Antibody variants against elongation factor P hydroxylase

The starting design is an antibody Fv set against elongation factor P hydroxylase from Pseudomonadota.

Target: MSAAGSVASTQDVSSPLCVKRVEAVFSRCFLARANTRLSGGYAEPLYLPAEKTGQMNVLRYREDFFASALHEVAHWCIAGSTRRLQTDFGYWYAPDGRNVAQQQAFENVEYKPQALEWFFARACGHNFRISADNLDGSAAGQGLNDAFELRVLVQAKHWCRVGLPPDGSLFFRALCREFGAEGSLNCLEFSLSSLK

Starting design: VH: QVQLQQSGAELSKPGASVKMSCKASGYTFTSHLLHWIKQRPGQGLEWIGYINPKSGKTEYNQNFKDKATLTADKSSSTAYMELSSLTSEDSAVYYCARLNSINAYWGQGTTLTVSS VL: DIQLTQSPSSLAVSAGDNVTMSCKSSQSLLPGRRFKNNLAWYQQKPGQSPKLLIYWASKRYSGVPDRFTGSGSGTDFTLTISRVQVEDLAIYYCHQPSGRSTFGGGTKLEIK

Here is the predicted structure of the unmutated complex.
Amino acid sequence: MSAAGSVASTQDVSSPLCVKRVEAVFSRCFLARANTRLSGGYAEPLYLPAEKTGQMNVLRYREDFFASALHEVAHWCIAGSTRRLQTDFGYWYAPDGRNVAQQQAFENVEYKPQALEWFFARACGHNFRISADNLDGSAAGQGLNDAFELRVLVQAKHWCRVGLPPDGSLFFRALCREFGAEGSLNCLEFSLSSLK
Amino acid sequence: QVQLQQSGAELSKPGASVKMSCKASGYTFTSHLLHWIKQRPGQGLEWIGYINPKSGKTEYNQNFKDKATLTADKSSSTAYMELSSLTSEDSAVYYCARLNSINAYWGQGTTLTVSS
Amino acid sequence: DIQLTQSPSSLAVSAGDNVTMSCKSSQSLLPGRRFKNNLAWYQQKPGQSPKLLIYWASKRYSGVPDRFTGSGSGTDFTLTISRVQVEDLAIYYCHQPSGRSTFGGGTKLEIK
């Protein structure tokens, strides 16, 4: 969501929020252990497993958008081993049914990745914003959005108590080292007012 | 070069079982799902299931749940499908395939003939 | 599971004709506004394994002639073959590759 202009010139090479720093952190964490690199400059996000021996898996994020990079890494960290063997974003599968049911199914796969993205944003000093996208562009009513924000908050608070998932923890700590942030989970506070 | 080399043609009797293989090369075997597809003579393509070669986890078409068993051997980069309780309806070409939303690599097919 | 319905089941045309075939999905194959339609088209010539022609509904696979054009979105998809050639004799399948994979029933193209 960051763009050139008055809202933080973070795309400058000397900027503390340059997305290339996120790419470098990702490579330090996952290039060797997962044969995966994070790459921007694309119109749409996508995960691409390596096609042939000697190639790498590629996690693509949208344009040079900082939030897109964090969002895609969060999904990748939550994805299971089977999901990482496919070219897709598994949250895009909605069952047939009512529009409300389709929105809730989408949100059931999104709340953990977005809670994890919130930790990543905190590590980078970046403002986190909820993404409530769905299959047909329809948004759930205001009550469903509020409930989803609460699910994300509850998940973030849970992880403050019990720790992040393994790949998420690795990336979070590495982001904290790169951006100079406090890495202790018990020093982080999450609230609904931070989302507004 | 990504290749999937399947085992040779099989001739079986009703009631027997058969196990066929699919050897992968040219890519990291554990980095992609491997699918199995049935095609009866003159018929379309029917998805049987997939295996995750890293974990051994499988998913099956409901029609094949009691018919097919998928396994994989990481050390030989080889996937297997066993078909049980054979009937004439199982006579078909069986493909293994590495499929995702942007690429497809198919084996050459294994022909199974079930006859009394 | 997602169902893919192809029509027509067969076509017979002369070389040089343009042909169009349809694939309809029981659910949307577009996972969100910012993503790609998860639909592929395959060509299977007699005695051969299927070969990928089109992915993401409209993107031609490497080496596929530009007379093959995929279009459509959501639940309705079309494969068009311009200036059909004799070597285009095949059965064409649409395919949804995600998770529990699904194939359409096929459209057989014959050249007079």

Numbering is sequential along each chain. Antibody positions carry VH or VL, and all others are the target's. VH lies along the target's Pro49–Thr53 loop and Thr82–Thr87, while VL reaches Glu44–Leu46, Phe89–Tyr93 and Asp133. Every structure and outcome here is a model's prediction, not a laboratory measurement. Each variant is compared with the template, the best design so far.

Problem. VH S31M and VH K57H replace residues that graze Pro49 and Leu85, and Thr82, respectively. VL Q27R replaces one without steady contact. Is this variant predicted to bind worse than the template?

Solution. Yes, worse. It has no reliable pose, and the slight original contacts do not explain why.

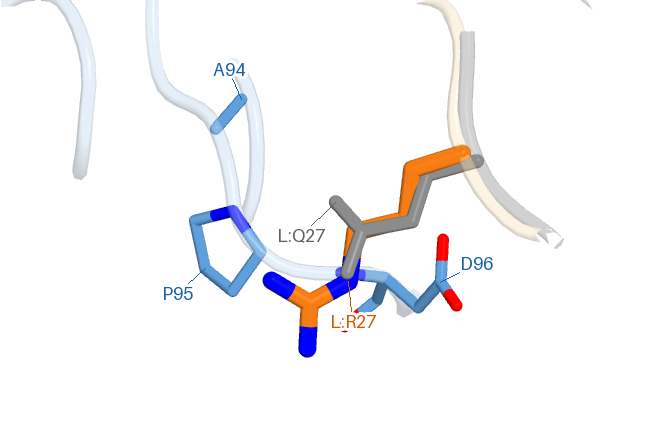
VL Q27R, overlaid on the template's pose near Ala94, Pro95 and Asp96, with the old side chain gray, the new orange and target residues blue. Each close-up shows one of several predicted models, with close polar atoms joined by dashes; the text counts only contacts that most of the models share.

Problem. VH N103Y removes a CDR-H3 hydrogen bond to Glu51, VH Y105W enlarges a residue brushing Glu51 and Lys52, and VL R100P alters one lacking steady contact. How do they change predicted affinity?

Solution. They probably lower it greatly. No dependable pose emerges; larger rings may crowd Glu51.

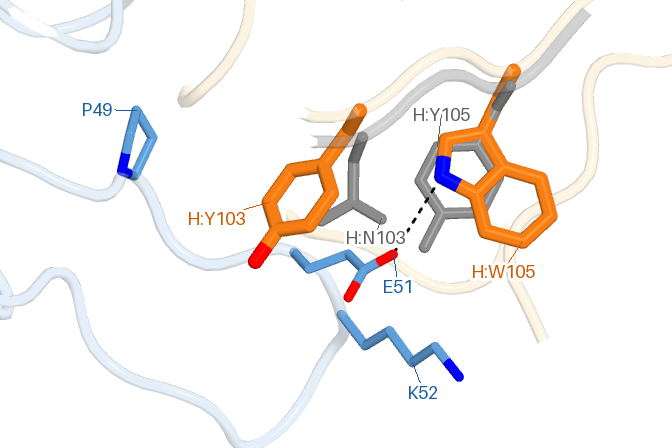
VH N103Y and Y105W beside Pro49, Glu51 and Lys52.

Problem. VL R33K alters a salt bridge partner of Asp133, VL N38L a residue without steady contact, and VL S98L one resting on Tyr93. What happens to predicted binding?

Solution. It likely stays put, and the template stands. VL Lys33 meets Leu135, VL Leu38 meets Phe89, and VL Leu98 keeps Tyr93. New packing may offset the lost bridge.

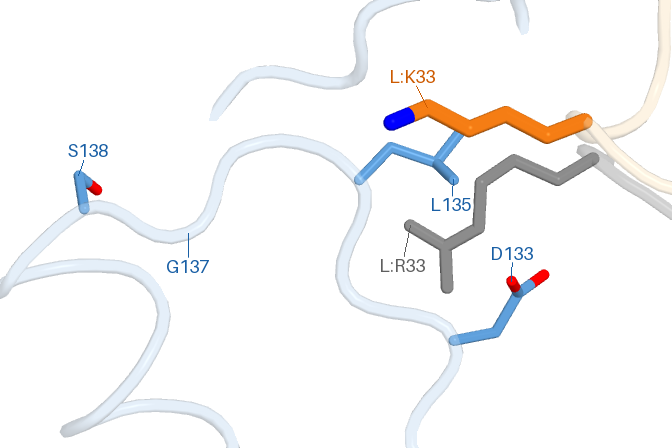
VL R33K near Asp133 and Leu135.

Problem. VH Y50V shrinks a ring lying against Thr82, VH S101H enlarges a residue grazing Thr87, and VL G99L replaces a glycine whose backbone hydrogen-bonds to Gln86. What is the expected affinity change?

Solution. A decrease. The pose is uncertain. Lost packing on Thr82 may contribute, but no change is isolated.

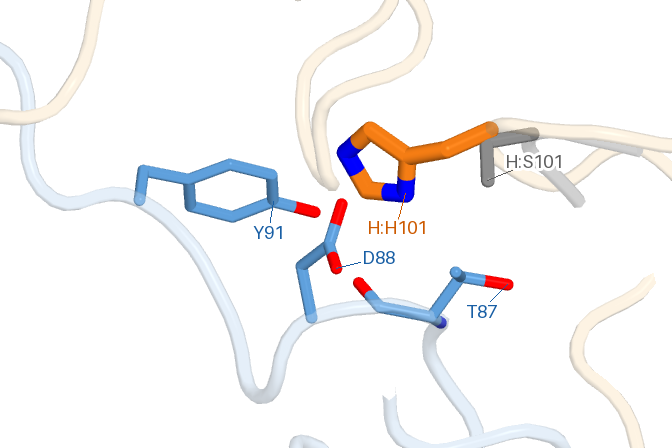
VH S101H near Thr87, Asp88 and Tyr91.

Problem. VH G26R replaces a glycine hydrogen-bonded through its backbone to Thr53, VH R98H alters a salt bridge to Glu51, and VL R34S removes a positive charge near Arg62. Is predicted binding worse than the template's?

Solution. Yes, far worse, with no settled pose. Shorter, mostly neutral histidine probably cannot hold Glu51, outweighing any relief of repulsion.

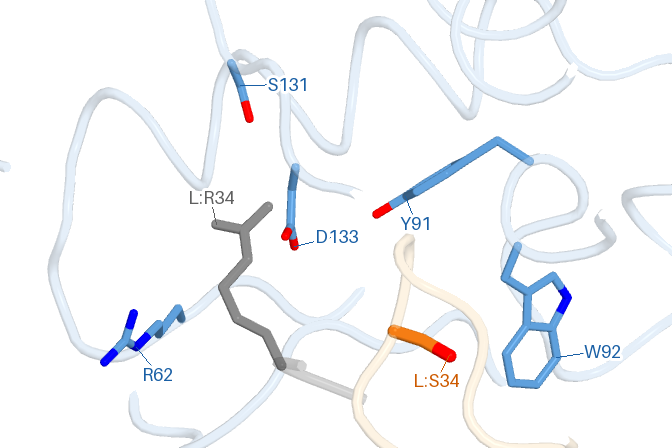
VL R34S, overlaid on the template's pose near Arg62, Tyr91 and Asp133.

Problem. VH L33N replaces a CDR-H1 leucine nestled against Thr82, Leu85 and Gln86. VL L30F and VL P31E alter residues without steady contacts. Is this variant expected to bind worse?

Solution. Yes, much worse. The model cannot place it confidently. Polar asparagine may be a poor partner for Leu85.

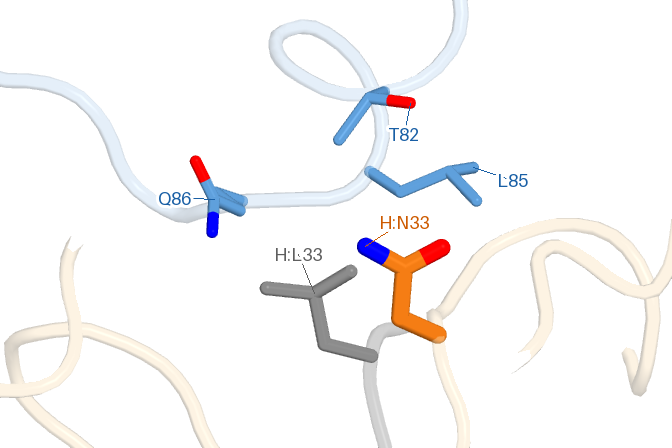
VH L33N beside Thr82, Leu85 and Gln86.

Problem. VL P31N replaces a CDR-L1 proline without steady contact, and VL G99M replaces the CDR-L3 glycine bonded to Gln86. How do they change predicted affinity?

Solution. They probably raise it greatly, and this variant becomes the template. VL Asn31 hydrogen-bonds to the Tyr91 backbone and leans on Trp92, while VL Met99 lies against Thr82, Arg83 and Gln86. The pose shifts: VL Arg33 gains Glu72 and His75, VL Phe35 leaves Phe89 and Tyr91, and VH Leu33 leaves Thr82. Flexible methionine may fit where branched leucine does not, though neither change is tested alone.

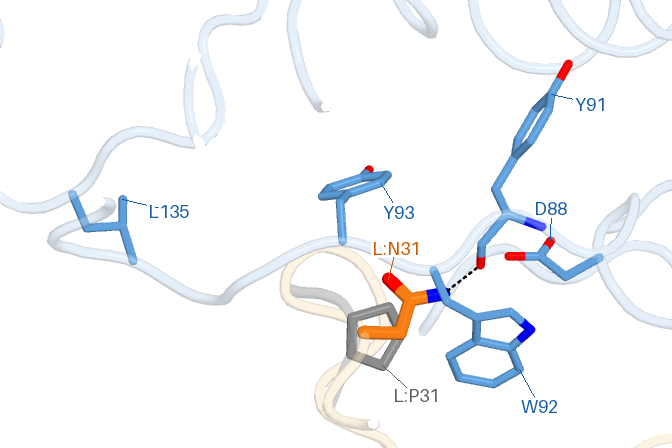
VL P31N near Tyr91, Trp92 and Tyr93.

Problem. VH L33Y enlarges the leucine on Leu85 and Gln86, VL N31V removes the amide bonded to Tyr91, and VL F35G strips a ring grazing Leu135. What happens to predicted binding?

Solution. It likely drops sharply. VH Tyr33 keeps both partners, but VL Val31 only skims Phe89 and Tyr93, and VL Gly35 has no steady contact. The pose moves, VH Asn52 loses its bond to Thr82, VL Arg33 leaves His75, and VL Arg34 nears Arg62 again. Valine's inability to replace the hydrogen bond may contribute.

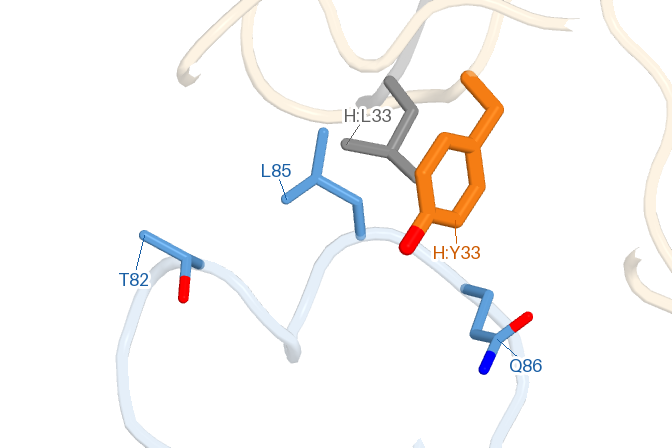
VH L33Y beside Thr82, Leu85 and Gln86.

Problem. VH G26S alters the glycine bonded to Thr53, and VL N38K puts a charge on a residue touching Trp92. What is the expected affinity change?

Solution. A large decrease, without a trustworthy pose. The backbone may need glycine's freedom, or lysine may be unwelcome beside the ring.

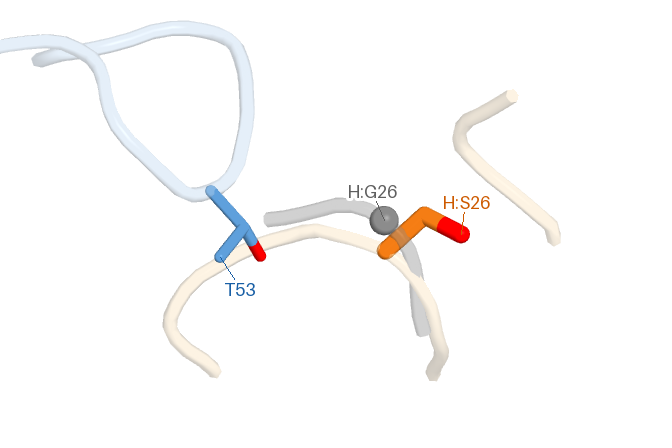
VH G26S beside Thr53.

Problem. VH L33N replaces the leucine on Leu85 and Gln86, and VL N31S shortens the residue engaging Tyr91 and Trp92. Is predicted binding worse than the template's?

Solution. Yes, far worse. VH Asn33 keeps only Leu85, and VL Ser31 just brushes Tyr93. Both side chains seem to lack the reach needed.

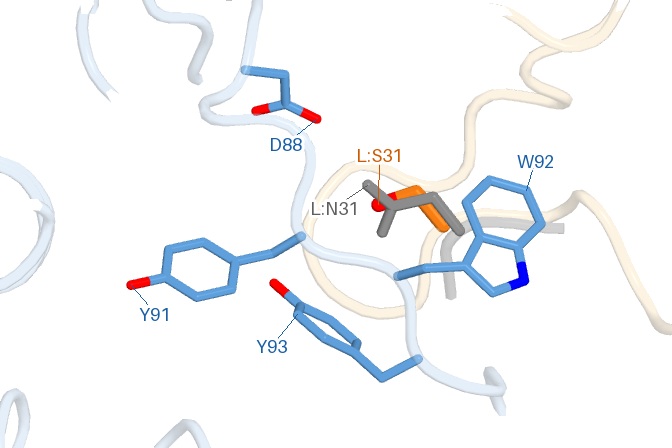
VL N31S near Tyr91, Trp92 and Tyr93.

Problem. VH R98L removes the salt bridge to Glu51, VH Y105F alters a ring grazing Glu51, and VL G32D replaces a glycine sharing a backbone hydrogen bond with Tyr93. Is this variant predicted to bind worse?

Solution. Yes, much worse, and its placement is unclear. Leaving Glu51 without its positive partner is a plausible cause.

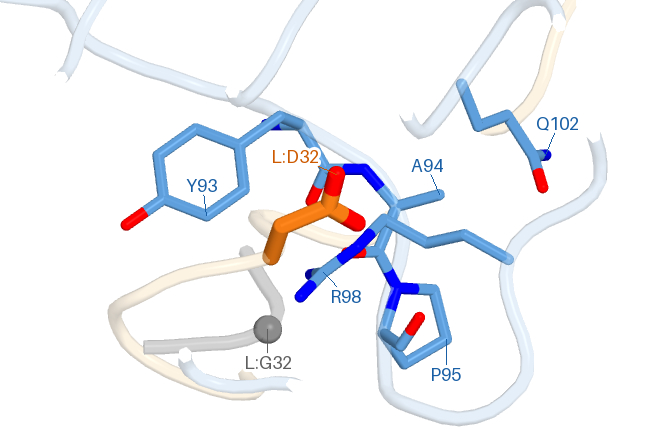
VL G32D, overlaid on the template's pose near Tyr93, Pro95 and Gln102.

Problem. VH N100D alters a residue resting on Thr87, and VL Q27F one without steady contact. VL R33Y replaces an arginine bridging Glu72 and Glu110 and bonded to His75. How do they change predicted affinity?

Solution. They probably raise it, making this the template. VH Asp100 hydrogen-bonds to Thr87, which VH Ile102 now also touches, and VL Phe27 meets Val100. VL Tyr33 hydrogen-bonds to Glu72 and lies against His75 and Phe89. Together these gains apparently outweigh the lost bridges and VL Asn31's lost hydrogen bond and Trp92 contact.

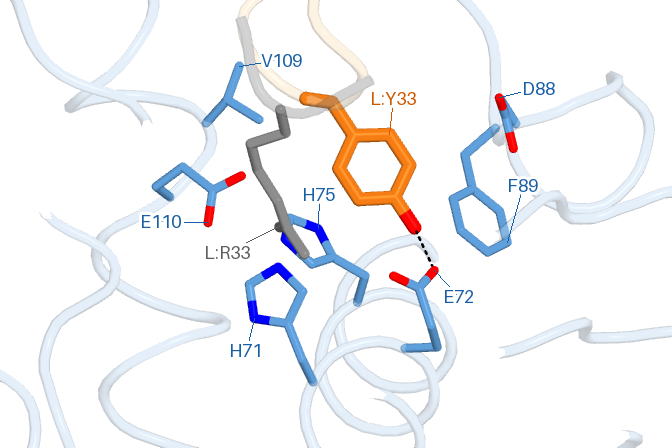
VL R33Y near Glu72, His75 and Phe89, with the old binder overlaid on the new pose.

Problem. VH Y50N replaces a ring grazing Thr82, VH D100T alters the hydrogen bond partner of Thr87, and VL G32R replaces a glycine brushing Phe106. What happens to predicted binding?

Solution. It likely falls steeply. VH Thr100 only skims Thr87, VH Asn50 and VL Arg32 find no steady partner, and VL Phe27 leaves Val100. These losses probably add up.

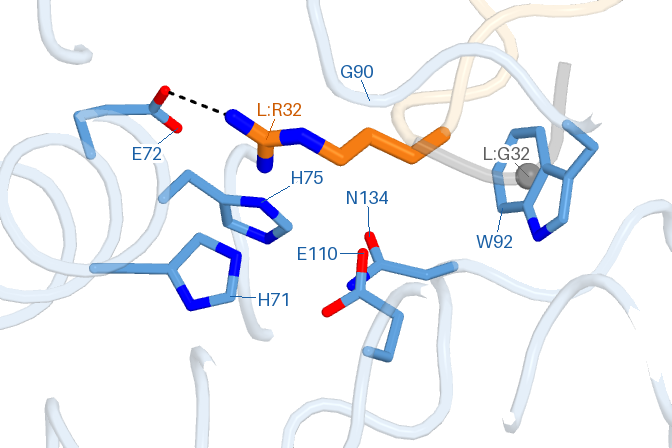
VL G32R near Glu72, His75 and Trp92.

Problem. VH R98Y removes the bridge to Glu51, VL R34F removes bridges to Glu72 and Asp88, and VL M99T shortens the residue against Arg83 and Gln86. What is the expected affinity change?

Solution. A large decrease, with no convincing pose. Neutral rings presumably cannot satisfy the acidic side chains that the arginines paired with.

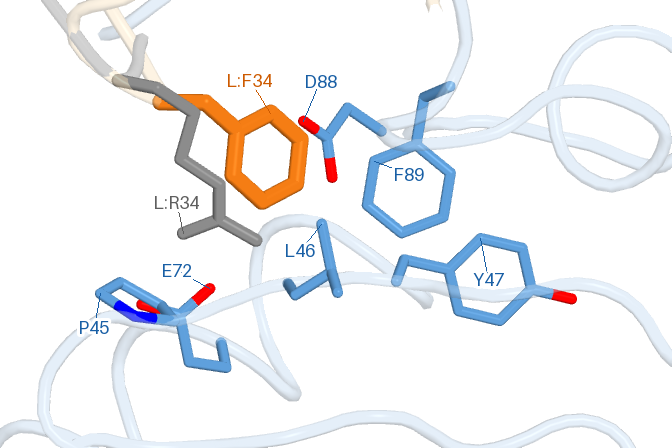
VL R34F near Pro45, Glu72 and Asp88.

The best design carries VH N100D and VL Q27F, P31N, R33Y and G99M. It is predicted to bind far better than the start, with moderate confidence in the interface.

Final design: VH: QVQLQQSGAELSKPGASVKMSCKASGYTFTSHLLHWIKQRPGQGLEWIGYINPKSGKTEYNQNFKDKATLTADKSSSTAYMELSSLTSEDSAVYYCARLDSINAYWGQGTTLTVSS VL: DIQLTQSPSSLAVSAGDNVTMSCKSSFSLLNGYRFKNNLAWYQQKPGQSPKLLIYWASKRYSGVPDRFTGSGSGTDFTLTISRVQVEDLAIYYCHQPSMRSTFGGGTKLEIK

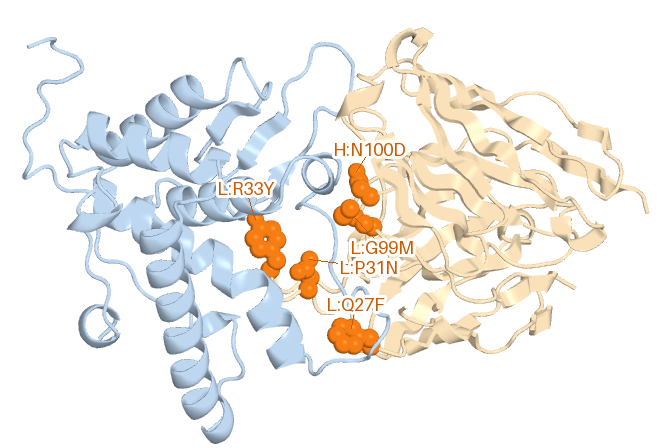
The final complex, with the target pale blue, the binder pale orange and changed side chains as orange spheres.

Because changes come in groups, the preferences at single positions are inferences. On VH, the predictions favor Gly26 against the Thr53 backbone, a medium hydrophobic Leu33 on Leu85 and Gln86, positive Arg98 and polar Asn103 at Glu51, and an acceptor such as Asp100 for Thr87.

On VL, they favor Phe27 on Val100, Asn31 beside Tyr91, a hydrogen-bonding ring like Tyr33 among Glu72, His75 and Phe89, positive Arg34 at Glu72 and Asp88, and long, flexible Met99 against Arg83 and Gln86. They disfavor variants that remove VH Arg98, replace VH Gly26 or VL Gly32, make VH Leu33 polar or aromatic, or shrink VH Tyr50.